An arginine on a strand of the KH-like domain of Psychrobacter sp. GTPase Der marked the target site, flanked by a lysine and a tyrosine, with histidines and a short stretch of helix nearby. The binder was a helical miniprotein of 93 residues. All structures and binding effects were computed, and none was measured.

Target sequence: FKVSTNRLTQILEDAVAANPPPMSGGRRIKLRYAHLGGHNPPIIVIHGNQTGSLPKSYQRYLENEFRKVFNLEGTPLKVEFKLNT

Starting binder sequence: SLLAEYRRTQRQTLRAIRRLRRAVAREAGGTADGRRMIRLLRQLERAVANGSPRSVGIADKIHVAIDHLPDAVDRDYITVMNFFMDLVAIASQ

Co-folded model of the target and the binder:
């Protein structure tokens, strides 16, 4: 499984444009870029601010968007979020 | 080849870093946060040019510092991180 960070970030941007993340604490959550963080299985790591405040339903939405684009039937994929600091 | 891919991505990363540094200078060069980011970006540029593993620690500092800068620089920052993370991935193969 090989994919560029530009490709992953474009998928993230398209997903956010279609369904923006909710506000958290009166502040907008920014999702800035995504990269591969590991293999066996592939791990997509998403960076931004306040990523720890994303609702689980939105996290699942993002996971499904990546699975859909990569057509990962039978291929496991993990999505992780860099914790908010 | 893997080496050719590395060199191309390295050049792209360096161009992106210079572009971000110019954007920070325009948008925040008169502030302490902007001057600090410019210093960090010079450090990152040197580390990337030299193929130094210290680039990762410098990028971590930049990740913290970017939240103190105007939103106007976010696109250029994203471009740097897109190329830099690919460069790191190629180097680990």
């Amino acid at each position: 499984f090989k994919v560029s960070t530009n490709r992953l970030t474009q998928i993230l941007e398209d997903a956010v444009a279609a369904n923006p993340p909710p506000m958290s604490g009166g502040r907008r959550i920014k999702l800035r870029y995504a990269h591969l963080g590991g293999h066996n299985p592939p791990i997509i790591v998403i960076h931004g601010n306040q990523t720890g405040s994303l609702p689980k339903s939105y996290q699942r939405y993002l996971e499904n968007e990546f699975r859909k684009v990569f057509n990962l039937e039978g291929t496991p994929l993990k999505v992780e979020f860099k914790l908010n600091t | 080849s893997l080496l050719a891919e590395y060199r191309r991505t390295q050049r792209q990363t360096l161009r992106a870093i210079r572009r971000l540094r110019r954007a920070v200078a325009r948008e925040a060069g008169g502030t302490a946060d902007g001057r600090r980011m410019i210093r960090l970006l010079r450090q990152l540029e040197r580390a990337v040019a030299n193929g130094s593993p210290r680039s990762v620690g410098i990028a971590d500092k930049i990740h913290v510092a970017i939240d103190h800068l105007p939103d106007a620089v976010d696109r250029d920052y994203i471009t740097v991180m897109n190329f830099f993370m690919d460069l790191v991935a190629i180097a680990s193969q």

Each candidate was made from, and compared with, the best design so far, called the current lead. All replacements were in the binder.

## Candidate 1

D71Y with R75Y lowered predicted affinity sharply. In binder helix 4, Asp71 and Arg75 had formed salt bridges with target Lys30 and Glu13, respectively. Neutral tyrosines could not supply that charge pairing, and the candidate had no reliable bound pose.

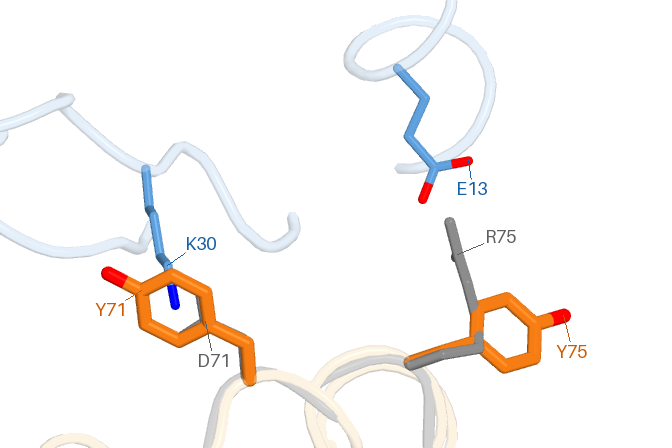
D71Y and R75Y overlaid on the earlier pose near target Glu13 and Lys30, with old side chains gray, new ones orange and target residues blue. The close-ups each come from a single predicted structure, whose polar contacts are dashed; the text follows the consensus of the predictions, so the two can differ.

## Candidate 2

M85W improved the modelled interface and was carried forward. In helix 4, methionine had rested against target His35; tryptophan also reached Tyr33, its broad ring probably suiting this aromatic patch. Elsewhere, binder Asp60 gained a salt bridge to target Lys82, and binder Ile66 settled against target Arg32.

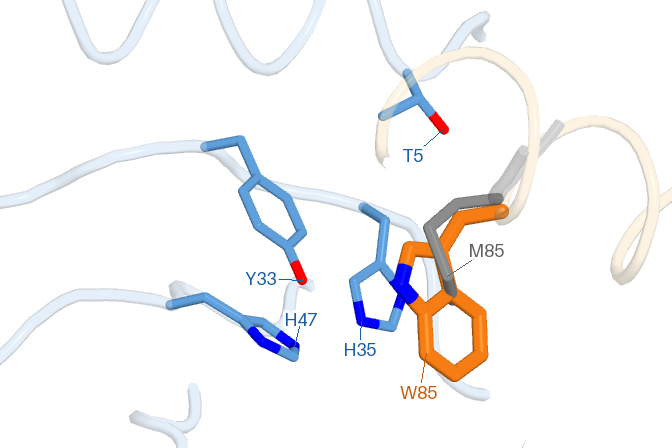
M85W beside target Thr5, Tyr33, His35 and His47.

## Candidate 3

G57A and W85Y together raised predicted affinity, giving a new lead. Tyr85 kept tryptophan's contacts and added target His47. Binder His63 gained hydrogen bonds to target His47 and Asn84, as did binder Asp67 to target Asn49. Position 57 made no lasting target contact, but alanine may have steadied helix 3, so neither replacement could take sole credit.

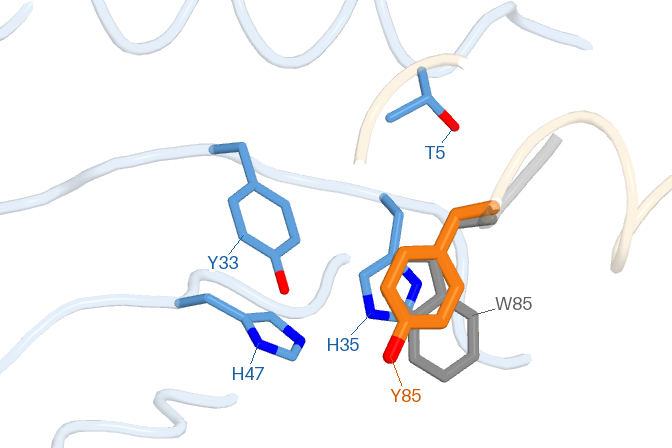
W85Y among target Thr5, Tyr33, His35 and His47.

## Candidate 4

With D67N, the modelled interface deteriorated. The helix 3 aspartate had formed a salt bridge with target Arg32 and hydrogen bonds with Asn49 and Asn84. Asparagine hydrogen-bonded to Arg32 and Asn84 but lost Asn49. The shapes being similar, the missing charge was the likely cause.

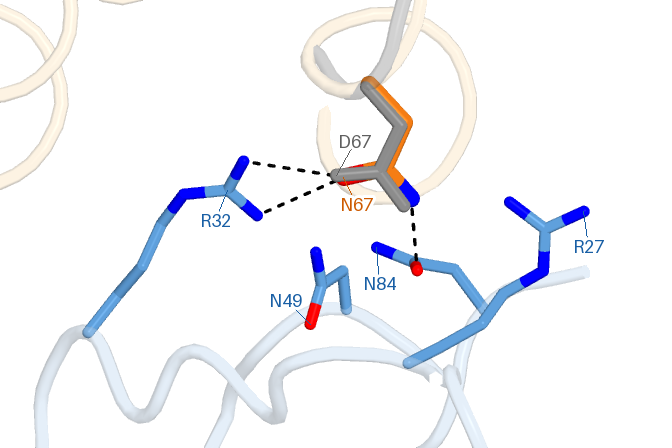
D67N with target Arg27, Arg32, Asn49 and Asn84.

## Candidate 5

Predicted affinity was lower with H63Q and M81S. In helix 3, Gln63 kept histidine's contacts with target His47 and Lys82 but lost Asn84. In helix 4, Ser81 still touched target Tyr33, though with less nonpolar surface than methionine. Binder Ile66 and Asp67 also lost contact with target Arg32 and Asn49, respectively.

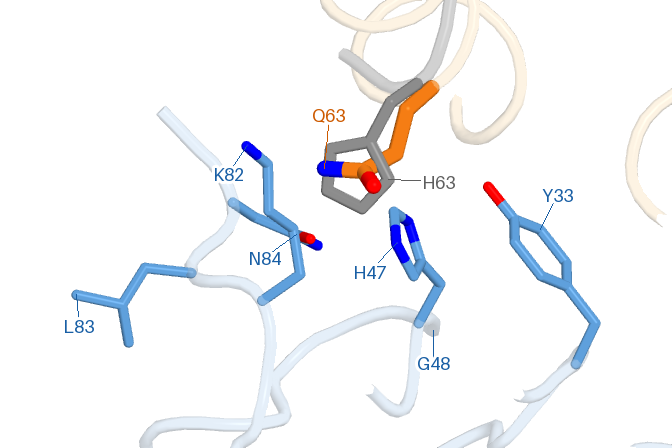
H63Q near target Tyr33, His47, Lys82 and Asn84.

## Candidate 6

H63D with Y77L improved the modelled interface, and both entered the current lead. Asp63 hydrogen-bonded to target Tyr33 and His47, giving up histidine's contacts with Lys82 and Asn84; its charge may have suited the basic surroundings. Leu77 in helix 4 only grazed target Arg32 and Tyr33, against which tyrosine had packed. Binder Val64 took up contact with target Asn84, while binder Asp67 lost its hydrogen bonds to target Asn49 and Asn84. The replacements' separate effects were unresolved.

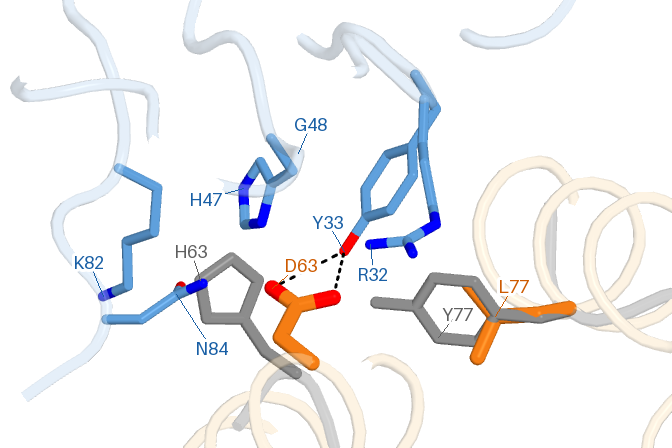
H63D and Y77L near target Arg32, Tyr33, His47 and Asn84.

## Candidate 7

Predicted affinity fell steeply with D63F and Y85F. Phe63 lay against target Tyr33, His47, Gly48 and Asn84, with a backbone hydrogen bond to the last, but lacked aspartate's side-chain hydrogen bonds. Phe85, without the hydroxyl, lost target His47. The polar groups around His47 may have mattered more than the added packing.

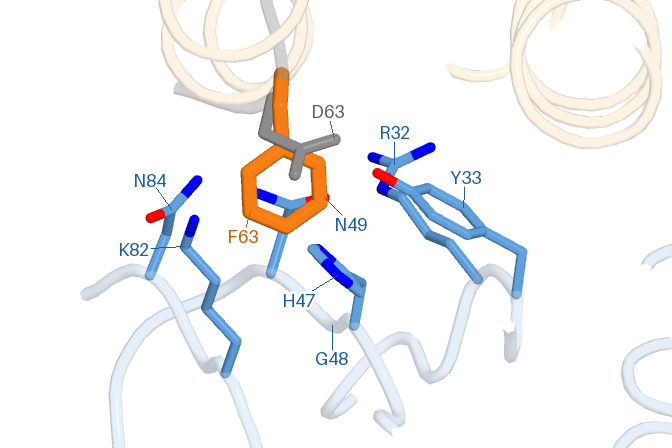
D63F near target Tyr33, His47, Gly48 and Asn84.

## Candidate 8

Y85A caused the modelled interface to deteriorate greatly. Alanine touched target Thr5 and His35 but no longer reached Tyr33 or His47, suggesting that a methyl group left the aromatic patch poorly covered.

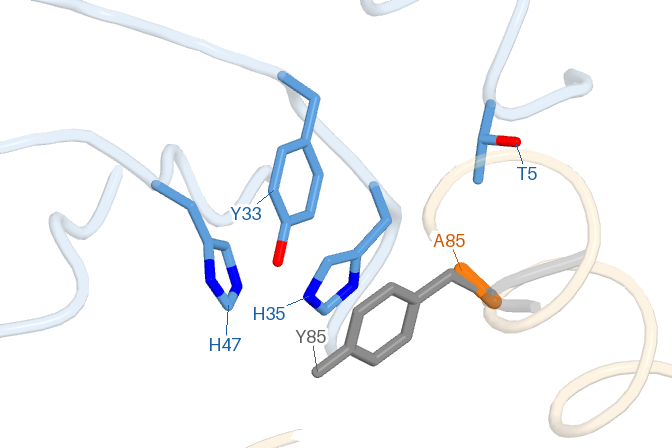
Y85A facing target Thr5, Tyr33, His35 and His47.

## Candidate 9

L44F left predicted affinity essentially unchanged and was not retained. Neither side chain at this helix 2 position made lasting contact with the target.

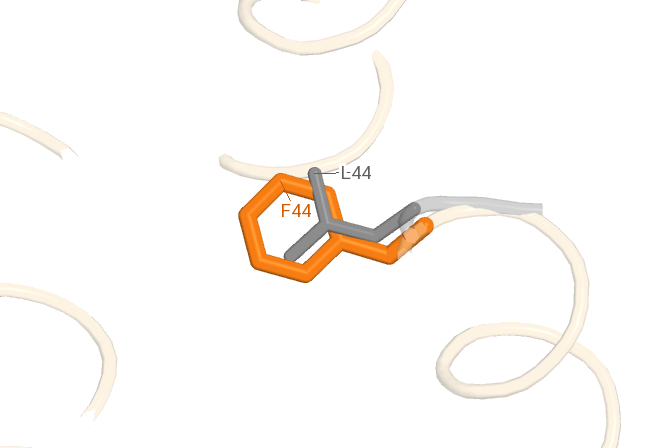
L44F, with no target residue near enough to be drawn.

## Candidate 10

The modelled interface deteriorated severely with D63L and D86F, and no dependable pose emerged. Asp63 had hydrogen-bonded to target Tyr33 and His47. Asp86, in helix 4, had packed against target Ser4 and Thr5 and hydrogen-bonded to the latter's side chain and backbone. Neither nonpolar side chain could accept such bonds.

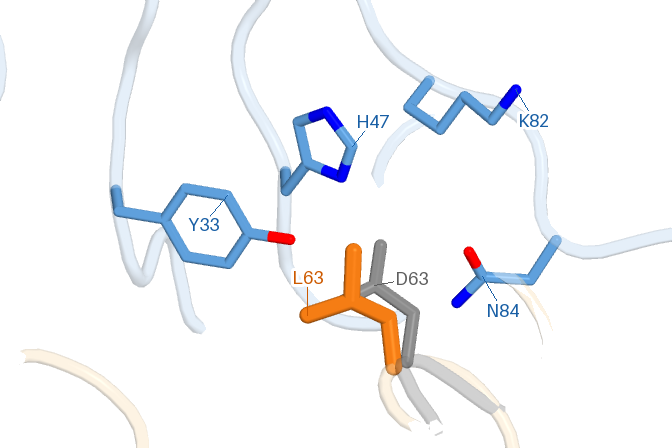
D63L overlaid on the earlier pose near target Tyr33, His47, Lys82 and Asn84.

## Candidate 11

R75Y alone lowered predicted affinity. The salt bridge to target Glu13 disappeared, and tyrosine found no stable partner. The decline was milder than in candidate 1, implying that replacing binder Asp71 had added to that loss.

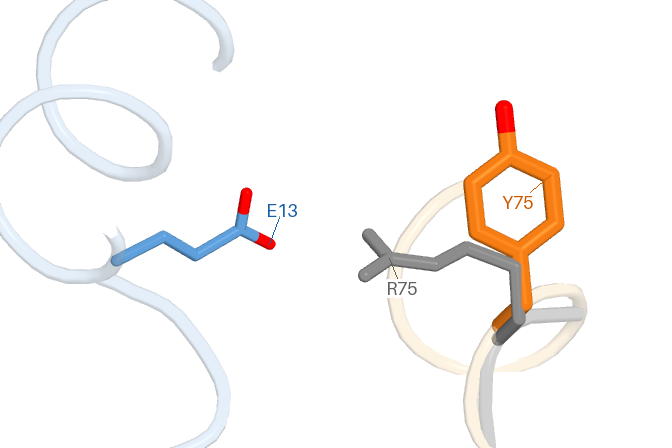
R75Y opposite target Glu13.

## Candidate 12

D63S combined with I66E gave much lower predicted affinity. Ser63 preserved the hydrogen bonds to target Tyr33 and His47, and Glu66 in helix 3 exchanged packing on target Arg32 for a salt bridge. However, binder Asp74 lost its own bridge to that arginine, and binder Val64 and Tyr85 lost target Asn84 and His47, respectively. The new acid may have competed with Asp74, although the charge removed at position 63 could also have mattered.

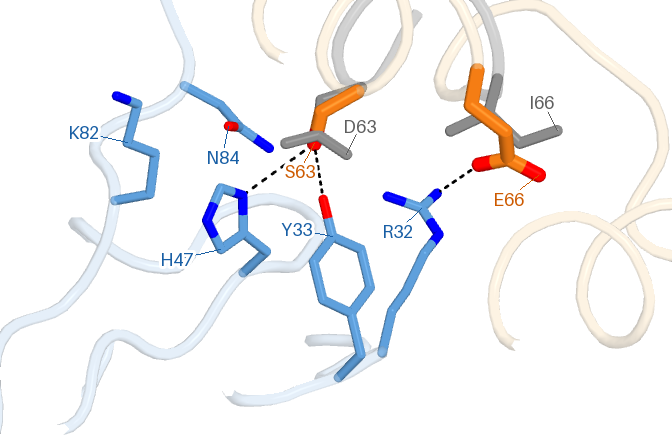
D63S and I66E near target Arg32, Tyr33 and His47.

## Candidate 13

Under D71E and D86H, the modelled interface deteriorated markedly. Glu71 maintained the salt bridge to target Lys30, whereas His86 merely brushed target Thr5 and lost aspartate's hydrogen bonds. Position 86 was therefore the likelier cause, though it was not isolated.

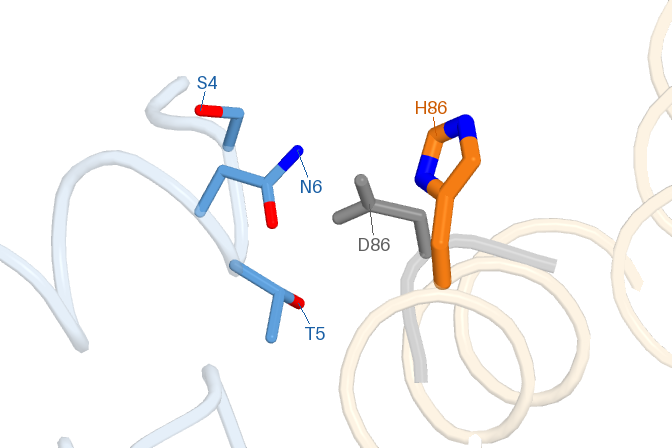
D86H beside target Ser4, Thr5 and Asn6.

## Candidate 14

Y85I reduced predicted affinity. Isoleucine packed against target Tyr33 and His35 but missed His47. The loss was smaller than with alanine, suggesting that nonpolar bulk partly substituted for the ring.

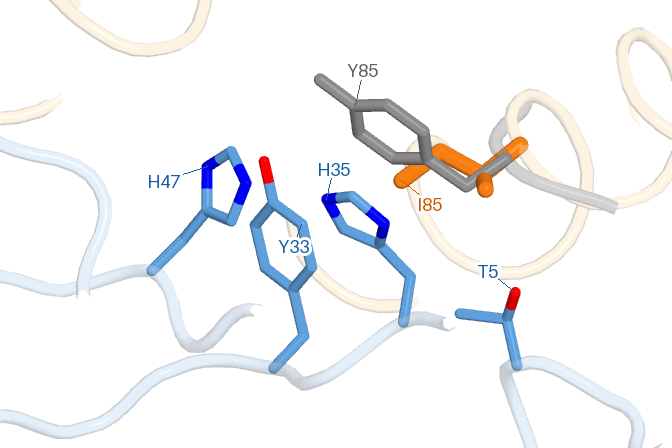
Y85I near target Thr5, Tyr33, His35 and His47.

## Candidate 15

The modelled interface was about as good with N82D, which was not adopted. In helix 4, aspartate reproduced asparagine's packing on target Thr5 and Asn6 and its hydrogen bonds to Asn6 and Thr9. These neutral partners apparently accepted either group.

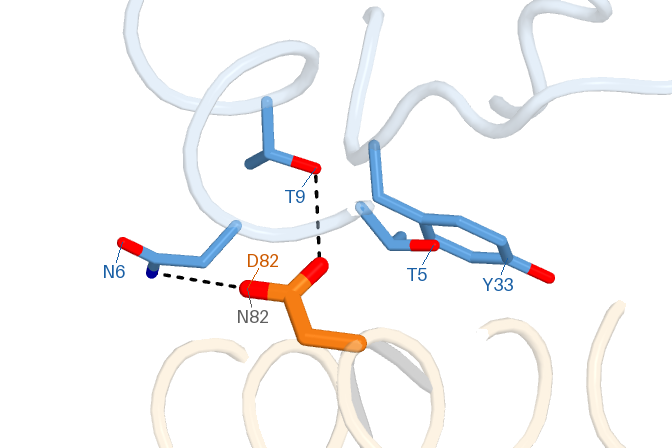
N82D with target Thr5, Asn6, Thr9 and Tyr33.

## Candidate 16

Predicted affinity was far lower for D60E with M81L, which yielded no trustworthy pose. Asp60 in helix 3 had paired with target Lys82, and Met81 had lain against target Tyr33. Both replacements conserved chemical character, so length or branching may have mattered, but no contacts were available to explain the result.

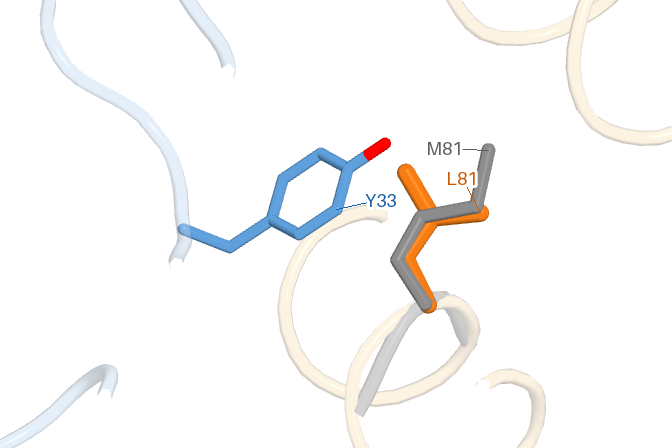
M81L next to target Tyr33.

## Candidate 17

M81I and D86Y made the modelled interface deteriorate drastically, leaving the pose uncertain. A branched side chain replaced the flexible methionine at target Tyr33, and a bulky ring replaced the carboxylate bonded to target Thr5. Either could have disturbed the fit.

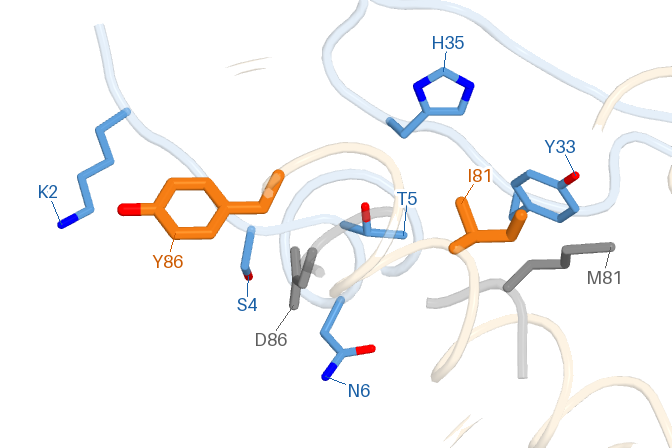
M81I and D86Y near target Ser4, Thr5, Tyr33 and His35.

## Candidate 18

I66V had little effect on predicted affinity, and the current lead stood. The shorter valine scarcely reached target Arg32, suggesting that isoleucine's packing there contributed little, or was offset by new packing of binder Asp63 on target Tyr33.

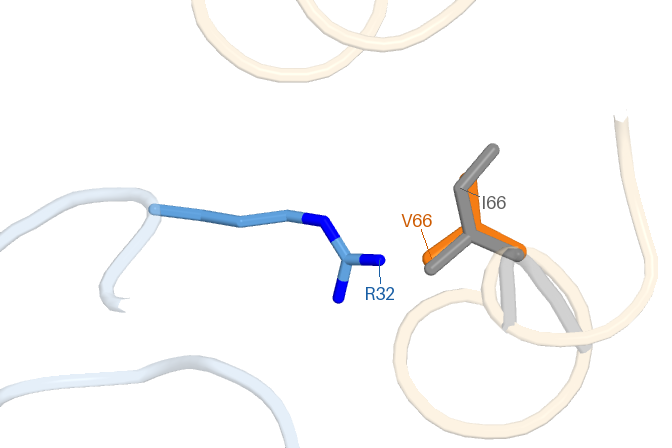
I66V beside target Arg32.

## Candidate 19

With L77I and M81A, predicted affinity dropped substantially. Ile77 lost leucine's faint contact with target Arg32 and Tyr33, while Ala81 still touched Tyr33. Binder Ile78 came away from target Arg32, and binder Asn82 lost its packing on target Thr5 and its hydrogen bond to Thr9, suggesting that helix 4 sat less snugly.

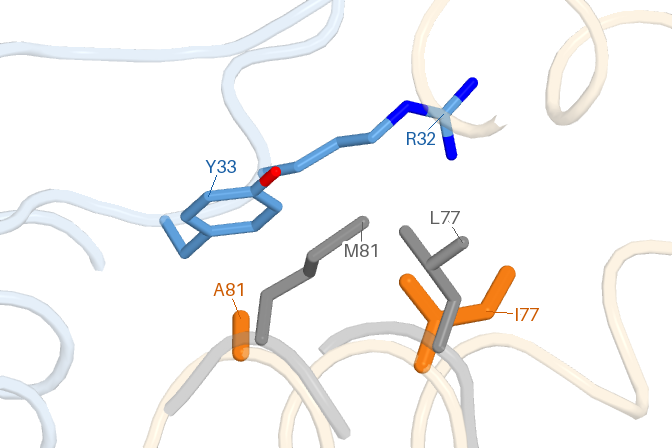
L77I and M81A near target Arg32 and Tyr33.

## What the predictions favored

Candidate 6 was the best design overall, differing from the start by G57A, H63D, Y77L and M85Y. Its predicted affinity was much higher than that of the starting design, and its interface was modelled with confidence.

Final binder sequence: SLLAEYRRTQRQTLRAIRRLRRAVAREAGGTADGRRMIRLLRQLERAVANGSPRSVAIADKIDVAIDHLPDAVDRDLITVMNFFYDLVAIASQ

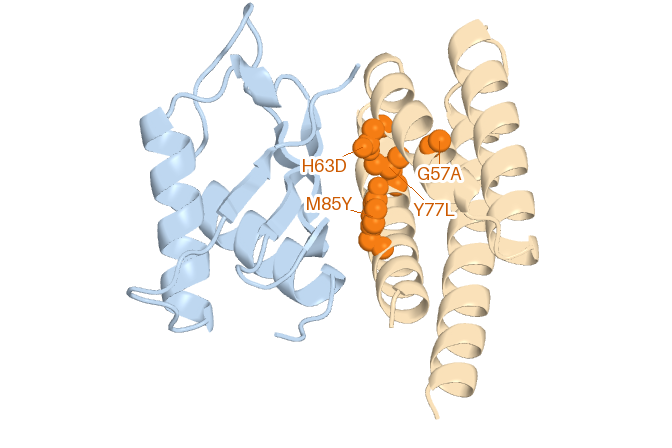
The final complex, with the target pale blue, the binder pale orange and side chains differing from the start as orange spheres.

The predictions favored acidic binder residues facing the target's basic ones: Asp67 at Arg32, Asp71 at Lys30, Asp74 at both, and Asp60 at Lys82. Binder Arg75 supplied the opposite charge for target Glu13. Single replacements supported the charges at 67 and 75 most directly.

The target's Tyr33, His35 and His47 patch favored a large aromatic side chain at binder position 85, with tyrosine in the best design. Beside it, binder Asp63 provided hydrogen bonds and Met81 flexible packing, while Ile78 lay against target Arg32. Target Thr5, Asn6 and Thr9 were matched by small polar binder residues: aspartate at 86, and asparagine or aspartate at 82.

The predictions argued against removing established charges or putting an aliphatic residue in place of Tyr85. Nonpolar residues at 63, bulky ones at 86, departures from Met81 and an extra acid at 66 also accompanied lower predicted affinity, although each was tried only alongside another replacement.